Mutating a Minibinder Against a PIN Domain Protein

The target is a PIN domain-containing protein from Gammaproteobacteria: MNLVVDASVALKWFFREREDEDDVEPALALLADIGNDHCRLWQPPHFLAEVAAVLAREKPEAARDDLTDLRLLQWQIVDNQFTYELAIDLSIRLRHHLFDTLYHAAAMRTGDAILVTADETYFNKARHLGGIVLLSDFPQSLP

The starting design is a helical minibinder of 74 residues: MKKAKEIFKAYKEEFKEELKEKKKDPEYTMLFTLFEIIEKNGINDKKFERIKRRLEKLSKKNPKFYKKFKKLIK

Computed backbone of the complex, before any changes:
């Protein structure tokens, strides 16, 4: 299965100990599926920077170690012109900022890939287009 | 003398037994996933040292595990 995850999902892996962090259990289940090769991960180029910016602000002491752990997942980069054109179209049609629509466009341009997101605002705007699922609705264990 | 790959596998198996009792603990789940990713990607000295550091950090929260871990990291 081909997946894109946005920063909202990945950050749950690194704020997993916080009592107010929602959906940690499904986020960790997804991480295990990626680690077991049940899922192949594809990402737009800004993914690492977006996660790093939050880590640097919210947990500066652990940010470098967490970023190094994230890179162990090893994903394919999606940066072709057609993906950017689709992301721009989504941004205009949905009235939503480009950095979020890039994740969805990367999924839509990558075979049968699906974006897994914890961002309910974007999900509600974009669900009618397909290729997107809420983390809370994603299967916690693949067969 | 064991090869680094054999030592890594012994660490993974010992940690897997600890995980059975801690399967709801996010830190144990995260660390076991890192073991699996590193095993898949290819074990090298840098990645193995990273696992050792994470085991040491986790061991401070669990003194019984710390004793087991010390035996394995020698």
């Amino acid at each position: 299965m081909n997946l894109v995850v946005d920063a909202s999902v990945a950050l749950k892996w690194f704020f997993r100990e916080r009592e107010d962090e929602d959906d940690v259990e499904p986020a960790l289940a997804l991480l295990a599926d990626i680690g077991n090769d049940h899922c192949r991960l594809w990402q737009p180029p800004h993914f690492l920077a977006e996660v790093a910016a939050v880590l640097a602000r919210e947990k500066p002491e652990a940010a470098r170690d967490d970023l190094t752990d994230l890179r162990l997942l090893q994903w394919q980069i999606v940066d072709n012109q057609f993906t950017y054109e689709l992301a721009i179209d989504l941004s205009i049609r949905l009235r939503h900022h480009l950095f979020d629509t890039l994740y969805h466009a990367a999924a839509m341009r990558t075979g049968d890939a699906i974006l897994v997101t914890a961002d309910e605002t974007y999900f509600n705007k974009a669900r009618h287009l397909g290729g997107i699922v809420l983390l809370s609705d994603f299967p916690q264990s693949l067969p | 003398m064991k090869k680094a790959k054999e030592i890594f596998k012994a660490y993974k198996e010992e940690f897997k037994e600890e995980l059975k009792e801690k399967k709801k603990d996010p830190e144990y789940t995260m660390l076991f996933t890192l073991f699996e990713i590193i095993e898949k990607n290819g074990i090298n000295d840098k990645k193995f040292e990273r696992i050792k550091r994470r085991l040491e950090k986790l061991s401070k929260k669990n003194p019984k595990f710390y004793k087991k871990f010390k035996k394995l990291i020698k």

The site is mostly helical. Its hydrophobic residues include W13, L28, L31, L72 and L73. The target also presents an acidic patch of D65, D66 and D69, the oppositely charged neighbors R16 and E17, and a helix end leading through G35 and N36 to D37. The binder meets this surface with its second and third helices. All structures and binding effects described here are computed predictions, not measurements.

The first step is E27F/K61V. Binder E27, in helix 2, forms a salt bridge with target R16 but lies near the like-charged E17, which pairs with binder K61 in helix 3. As a result of these mutations, much predicted affinity is lost. The variant cannot be placed reliably on the target. Removing both salt bridges, or adding a bulky ring, may be responsible.

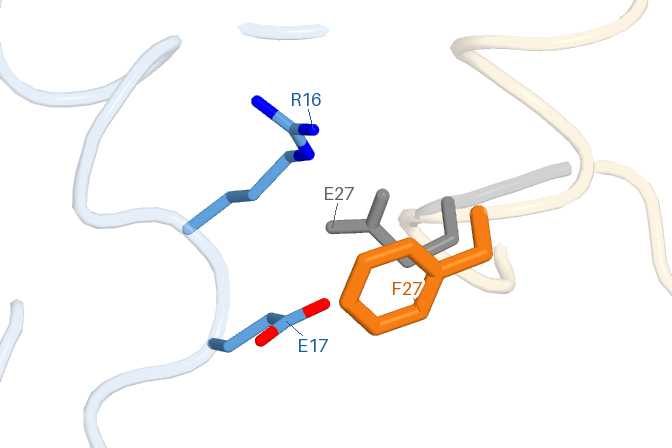
E27F is overlaid on the earlier pose near target R16 and E17, with the old side chain gray, the new one orange and target residues blue. Only one of the repeated predictions is pictured each time, with dashes for its possible hydrogen bonds; a bond that most other predictions lack is treated as absent in the text.

Returning to the starting design, the next step is E27A/E36Q. Binder E27 lies against target R16 and E17, while E36, farther along helix 2, grazes target N36. The predicted effect on binding is strongly positive, and this becomes the best design so far. A27 makes no lasting contact, Q36 rests on target G35 and hydrogen-bonds to N36, and binder P26 and M30 shift onto target W13. Alanine may relieve repulsion from E17 without adding bulk, while glutamine supplies a hydrogen-bond donor, but their shares cannot be separated.

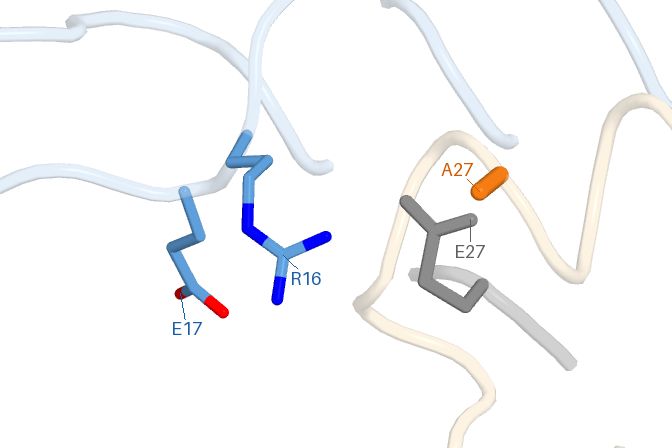
E27A is shown with target R16 and E17.

I37W changes a helix 2 residue that now sits against target L73. Introduced into this binder, it is a large setback for predicted binding. No dependable bound arrangement emerges, perhaps because tryptophan is too large for the space isoleucine occupies.

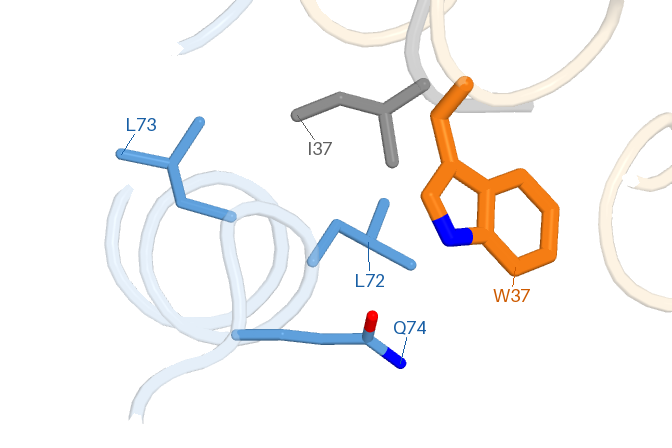
I37W is overlaid on the earlier pose beside target L72, L73 and Q74.

In K23R/R54K, binder K23 is a loop residue brushing target L28, and R54, in helix 3, forms salt bridges with target D65, D66 and D69. As a result of the pair, predicted affinity falls sharply. R23 holds no contact, K54 loses D66, and packing along helix 2 shifts. Lysine probably spans the acidic patch less well than arginine's broad guanidinium group, although K23R may also contribute.

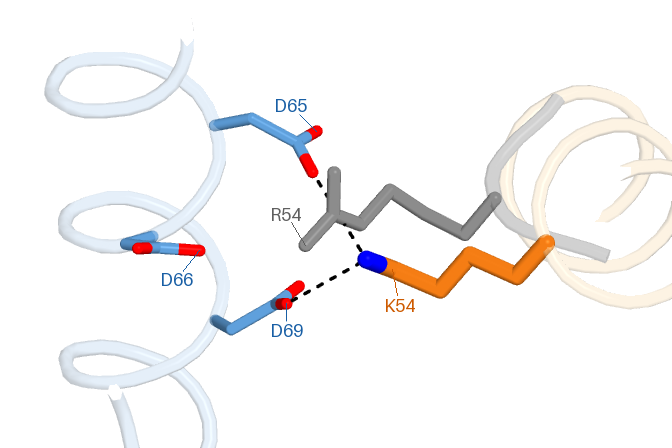
R54K is shown with target D65, D66 and D69.

D25P/I37A alters binder D25, a loop residue in glancing contact with target L28, and I37, which meets target L73. The computed effect on binding is strongly negative. The binder's placement becomes uncertain. Proline may constrain the loop unfavorably, or alanine may leave a gap beside L73.

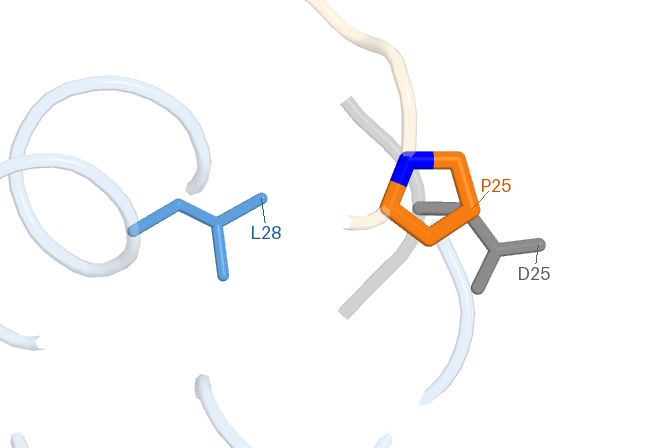
D25P is overlaid on the earlier pose near target L28.

R50H replaces a helix 3 arginine that pairs with target D65 and D69, hydrogen-bonds to the D65 backbone and leans on T68. Introduced here, it is a predicted improvement, and it is carried forward with E27A/E36Q. H50 stays against T68 and hydrogen-bonds to D69, while binder K47 gains contact with target L72. With binder R53 and R54 already supplying positive charge, a compact polar ring may fit better than another arginine.

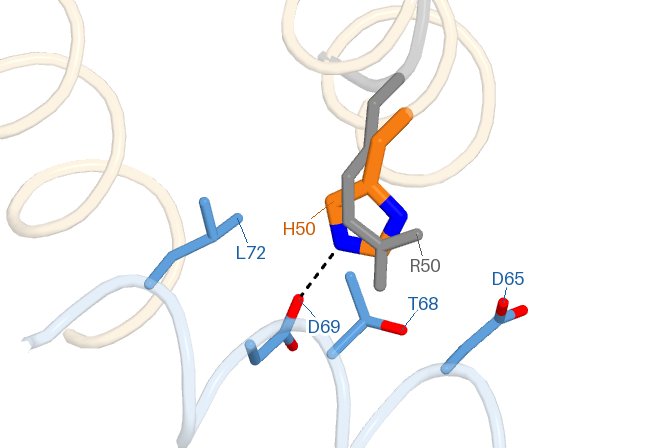
R50H is shown with target D65, T68, D69 and L72.

The next step is D25E/Q36N. In the best design so far, binder D25 forms a salt bridge with target R16, and Q36 contacts target G35 and N36. As a result of the mutations, much modelled affinity is lost. The new asparagine keeps both contacts, but the glutamate lets go of R16. This suggests that side-chain length matters at binder position 25, though neither mutation is tested alone.

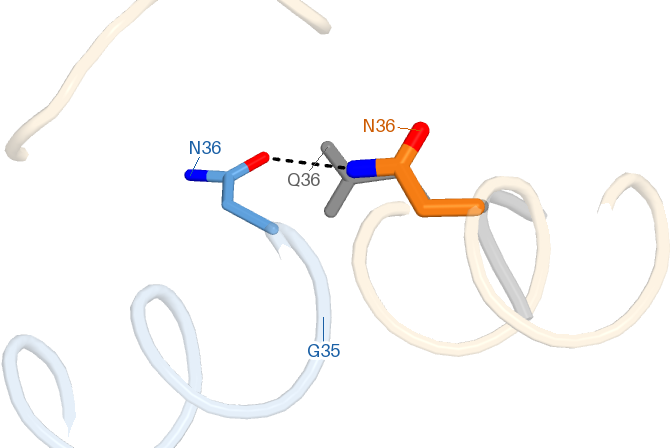
Binder Q36N is shown with target G35 and N36.

E14L/R54Q changes binder E14, in helix 1 and out of contact, and R54 at the target's acidic patch. The predicted effect on binding is neutral, and the pair is not kept. L14 also touches nothing on the target, while Q54 lies against D65 and hydrogen-bonds to D69. These contacts may make up for the lost salt bridges, suggesting that shape and hydrogen bonding count here as well as charge.

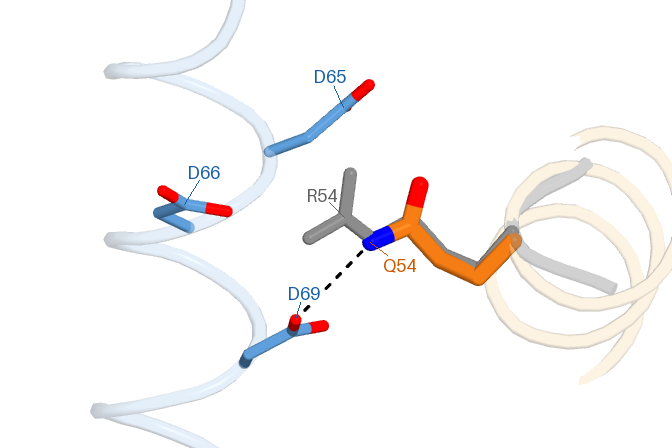
R54Q is shown with target D65, D66 and D69.

L34P/I38L falls within helix 2, where binder L34 rests on target D69 and L72, and I38 just reaches L72. Introduced together, the mutations are a large setback for predicted binding. No reliable complex is obtained. Proline is the likelier cause, since it disrupts helical hydrogen bonding and removes the leucine's packing surface, but I38L cannot be cleared.

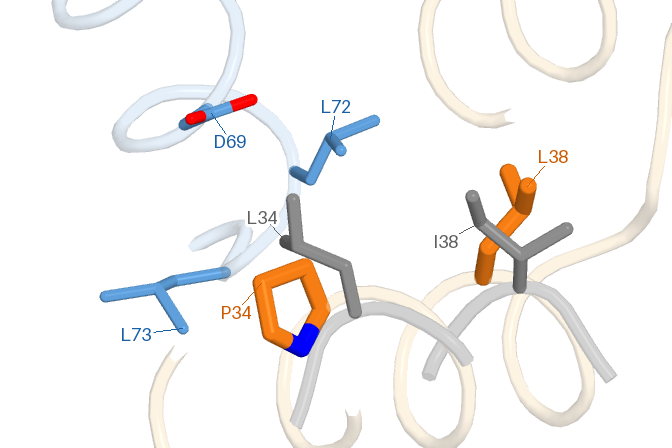
L34P/I38L is shown with target D69, L72 and L73.

K40Q/R54Y replaces binder K40, which pairs with target D37 from helix 2, and R54, which pairs with the acidic patch. As a result, predicted affinity drops steeply. The variant finds no convincing position on the target. Since glutamine is tolerated at position 54, lost charge there seems an insufficient explanation. Tyrosine's bulk or the missing bridge to D37 may matter more.

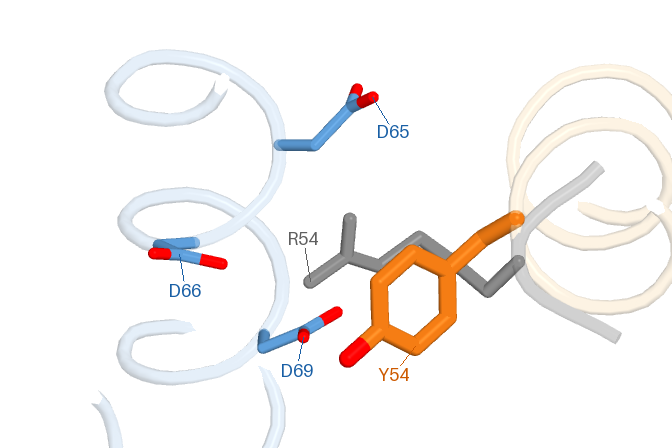
R54Y is overlaid on the earlier pose beside target D65, D66 and D69.

In D25Y/N41S, binder D25 pairs with target R16, and N41, in helix 2, hydrogen-bonds to target Q74. The modelled effect on binding is strongly negative. Y25 has no stable partner, S41 only skims Q74, and binder P26 and T29 lose hydrophobic contacts. Weakening polar anchors at both ends of helix 2 plausibly lets it shift.

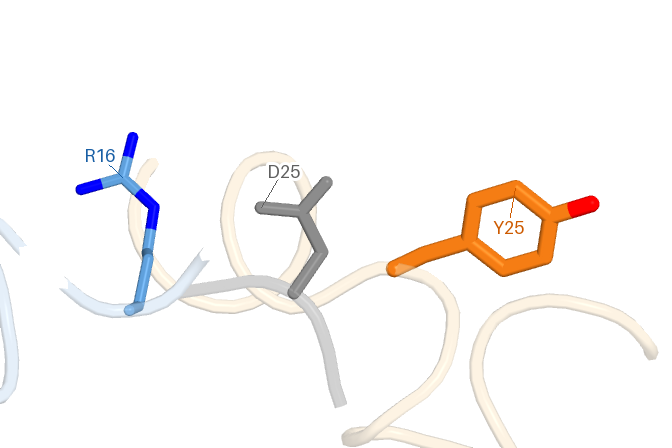
D25Y is shown with target R16.

K40R/K61E changes binder K40, the partner of target D37, and K61, which by now has no lasting target contact. Introduced into this binder, the pair is an improvement for predicted binding and joins the best design so far. R40 keeps the salt bridge and adds hydrogen bonds to the backbone of target I34 and G35. E61 pairs with target R16, which binder A27 now also touches. Arginine's multiple donors suit the exposed carbonyls at a helix end, and glutamate complements R16, so either mutation or both may help.

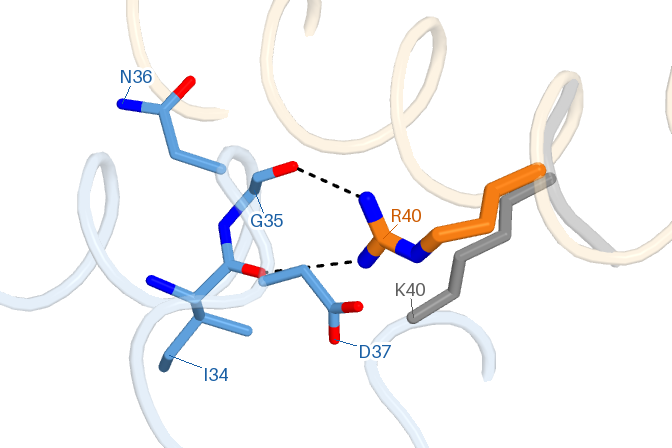
K40R is shown with target I34, G35, N36 and D37.

In E6K/T33A, binder E6 lies in helix 1, off the interface. T33, in helix 2, touches target L31 and G35 and hydrogen-bonds to the L31 backbone. As a result of the pair, predicted affinity is neither gained nor lost, and neither mutation is retained. K6 makes no contact, A33 still touches L31, and binder I37 picks up G35, perhaps offsetting the lost hydrogen bond.

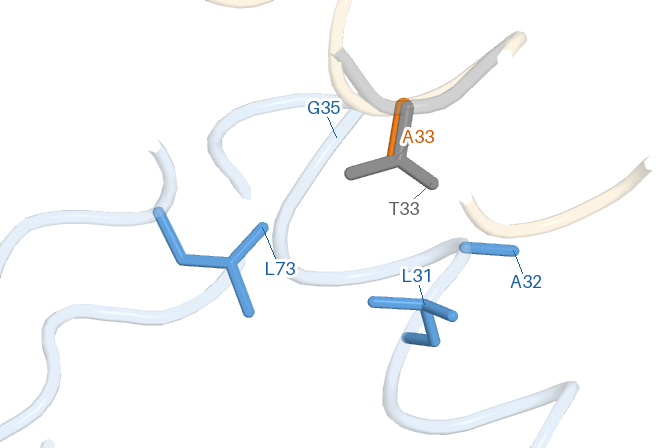
T33A is shown with target L31, A32, G35 and L73.

I51V shortens a helix 3 residue that does not engage the target. Its computed effect on binding is neutral, so I51 stays. Valine is likewise out of contact and probably preserves the binder's own packing.

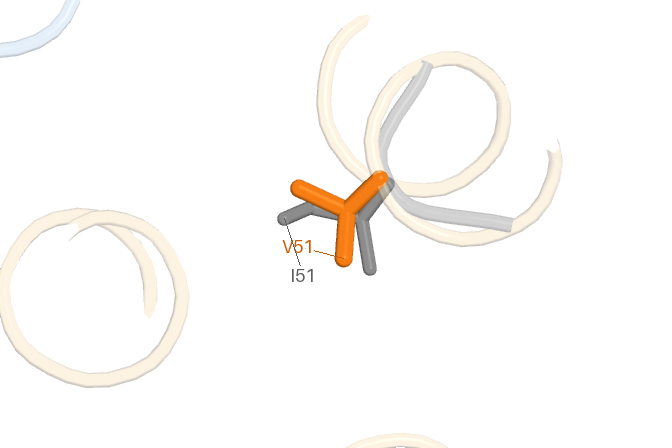
I51V is shown, with no target residue near enough to draw.

I37V trims the binder side chain lying against target L73. Introduced here, it is a neutral change for predicted binding and is not adopted. Valine still meets L73. Taken with the tryptophan and alanine variants, this suggests a preference for a medium-sized hydrophobic residue, although alanine is tested only alongside D25P.

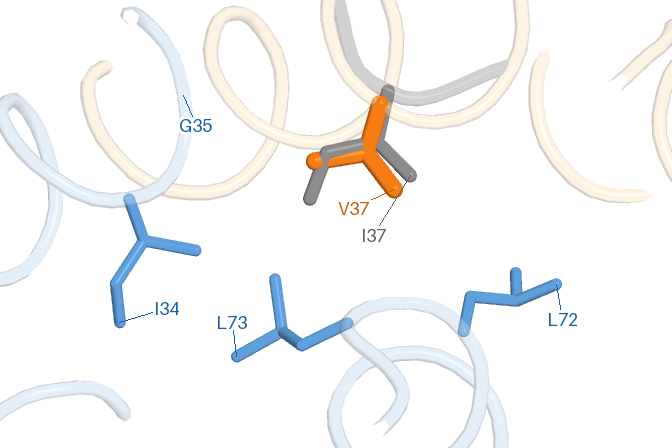
I37V is shown with target I34, G35, L72 and L73.

E39D changes a helix 2 residue without a regular partner on the target. As a result, expected affinity is essentially unchanged, and E39 remains. Aspartate keeps the charge and adds no contact, which probably explains the tolerance.

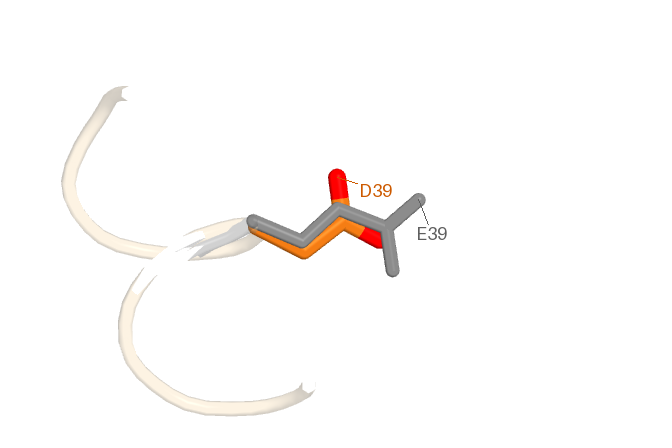
E39D is shown, with no target residue in drawing range.

E21K/I73L alters binder helices 1 and 4 at positions outside the interface. The predicted effect on binding is neutral, and the pair is set aside. Neither new residue engages the target, so even a charge reversal appears to matter little here.

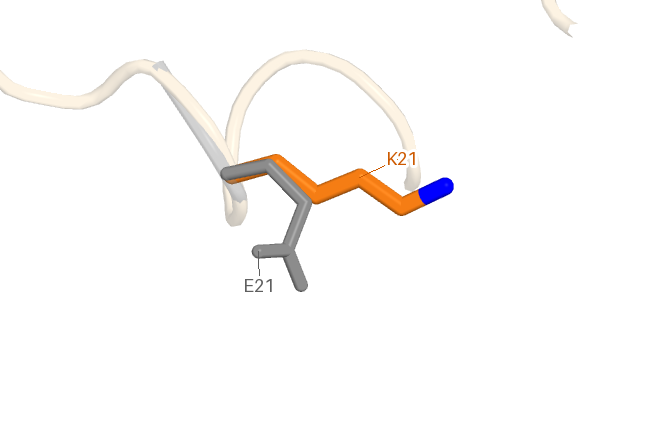
E21K is shown, with no target residue close by.

A4V/I73L also changes two binder residues in helices 1 and 4 that lack target contacts. Introduced together, they are neutral for modelled binding and are not kept. Both remain off the interface, and the fold seems to absorb these modest hydrophobic changes.

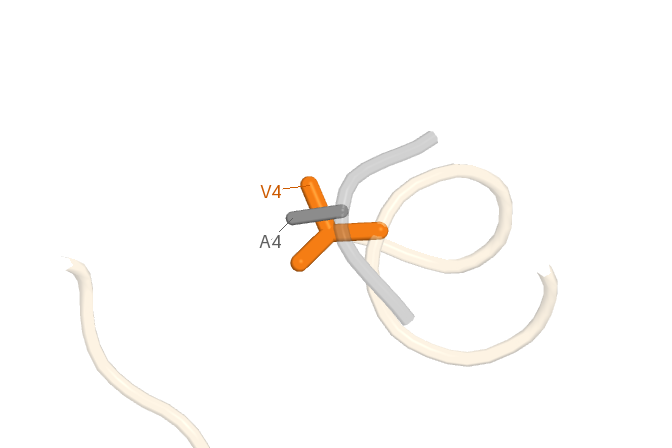
A4V is shown, with no target residue near enough to appear.

The best design overall carries E27A/E36Q/K40R/R50H/K61E and is predicted to bind far better than the start, with a confidently modelled interface: MKKAKEIFKAYKEEFKEELKEKKKDPAYTMLFTLFQIIERNGINDKKFEHIKRRLEKLSKENPKFYKKFKKLIK

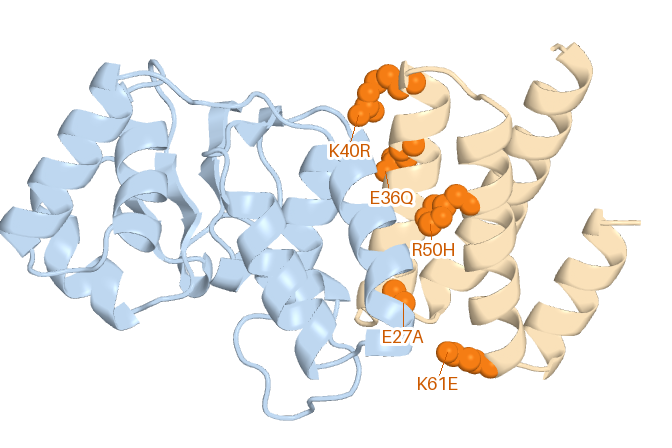
The final complex shows the target in pale blue and the binder in pale orange, with side chains that differ from the start as orange spheres.

Against this target, the predictions favor an unbroken helix 2 that lays binder P26, T29, M30, T33, L34 and I37 across the hydrophobic surface. Isoleucine or valine suits position 37, and threonine or alanine suits 33. Polar anchors flank this strip. Near target R16, the favored binder residues are aspartate at 25, alanine at 27 and glutamate at 61. At the other end, glutamine at 36 and arginine at 40 engage target I34 through D37, and asparagine at 41 reaches target Q74. Facing the acidic patch, the predictions favor histidine at binder position 50 and arginine at 54, where glutamine is tolerated.

They disfavor tryptophan at binder position 37. On the weaker evidence of paired mutations, they also disfavor replacing D25 and placing phenylalanine at 27, proline at 34, alanine at 37, glutamine at 40, serine at 41, or lysine or tyrosine at 54. Mutations confined to positions off the interface bring no predicted gain, while at the interface a side chain's length and shape appear to matter alongside its charge.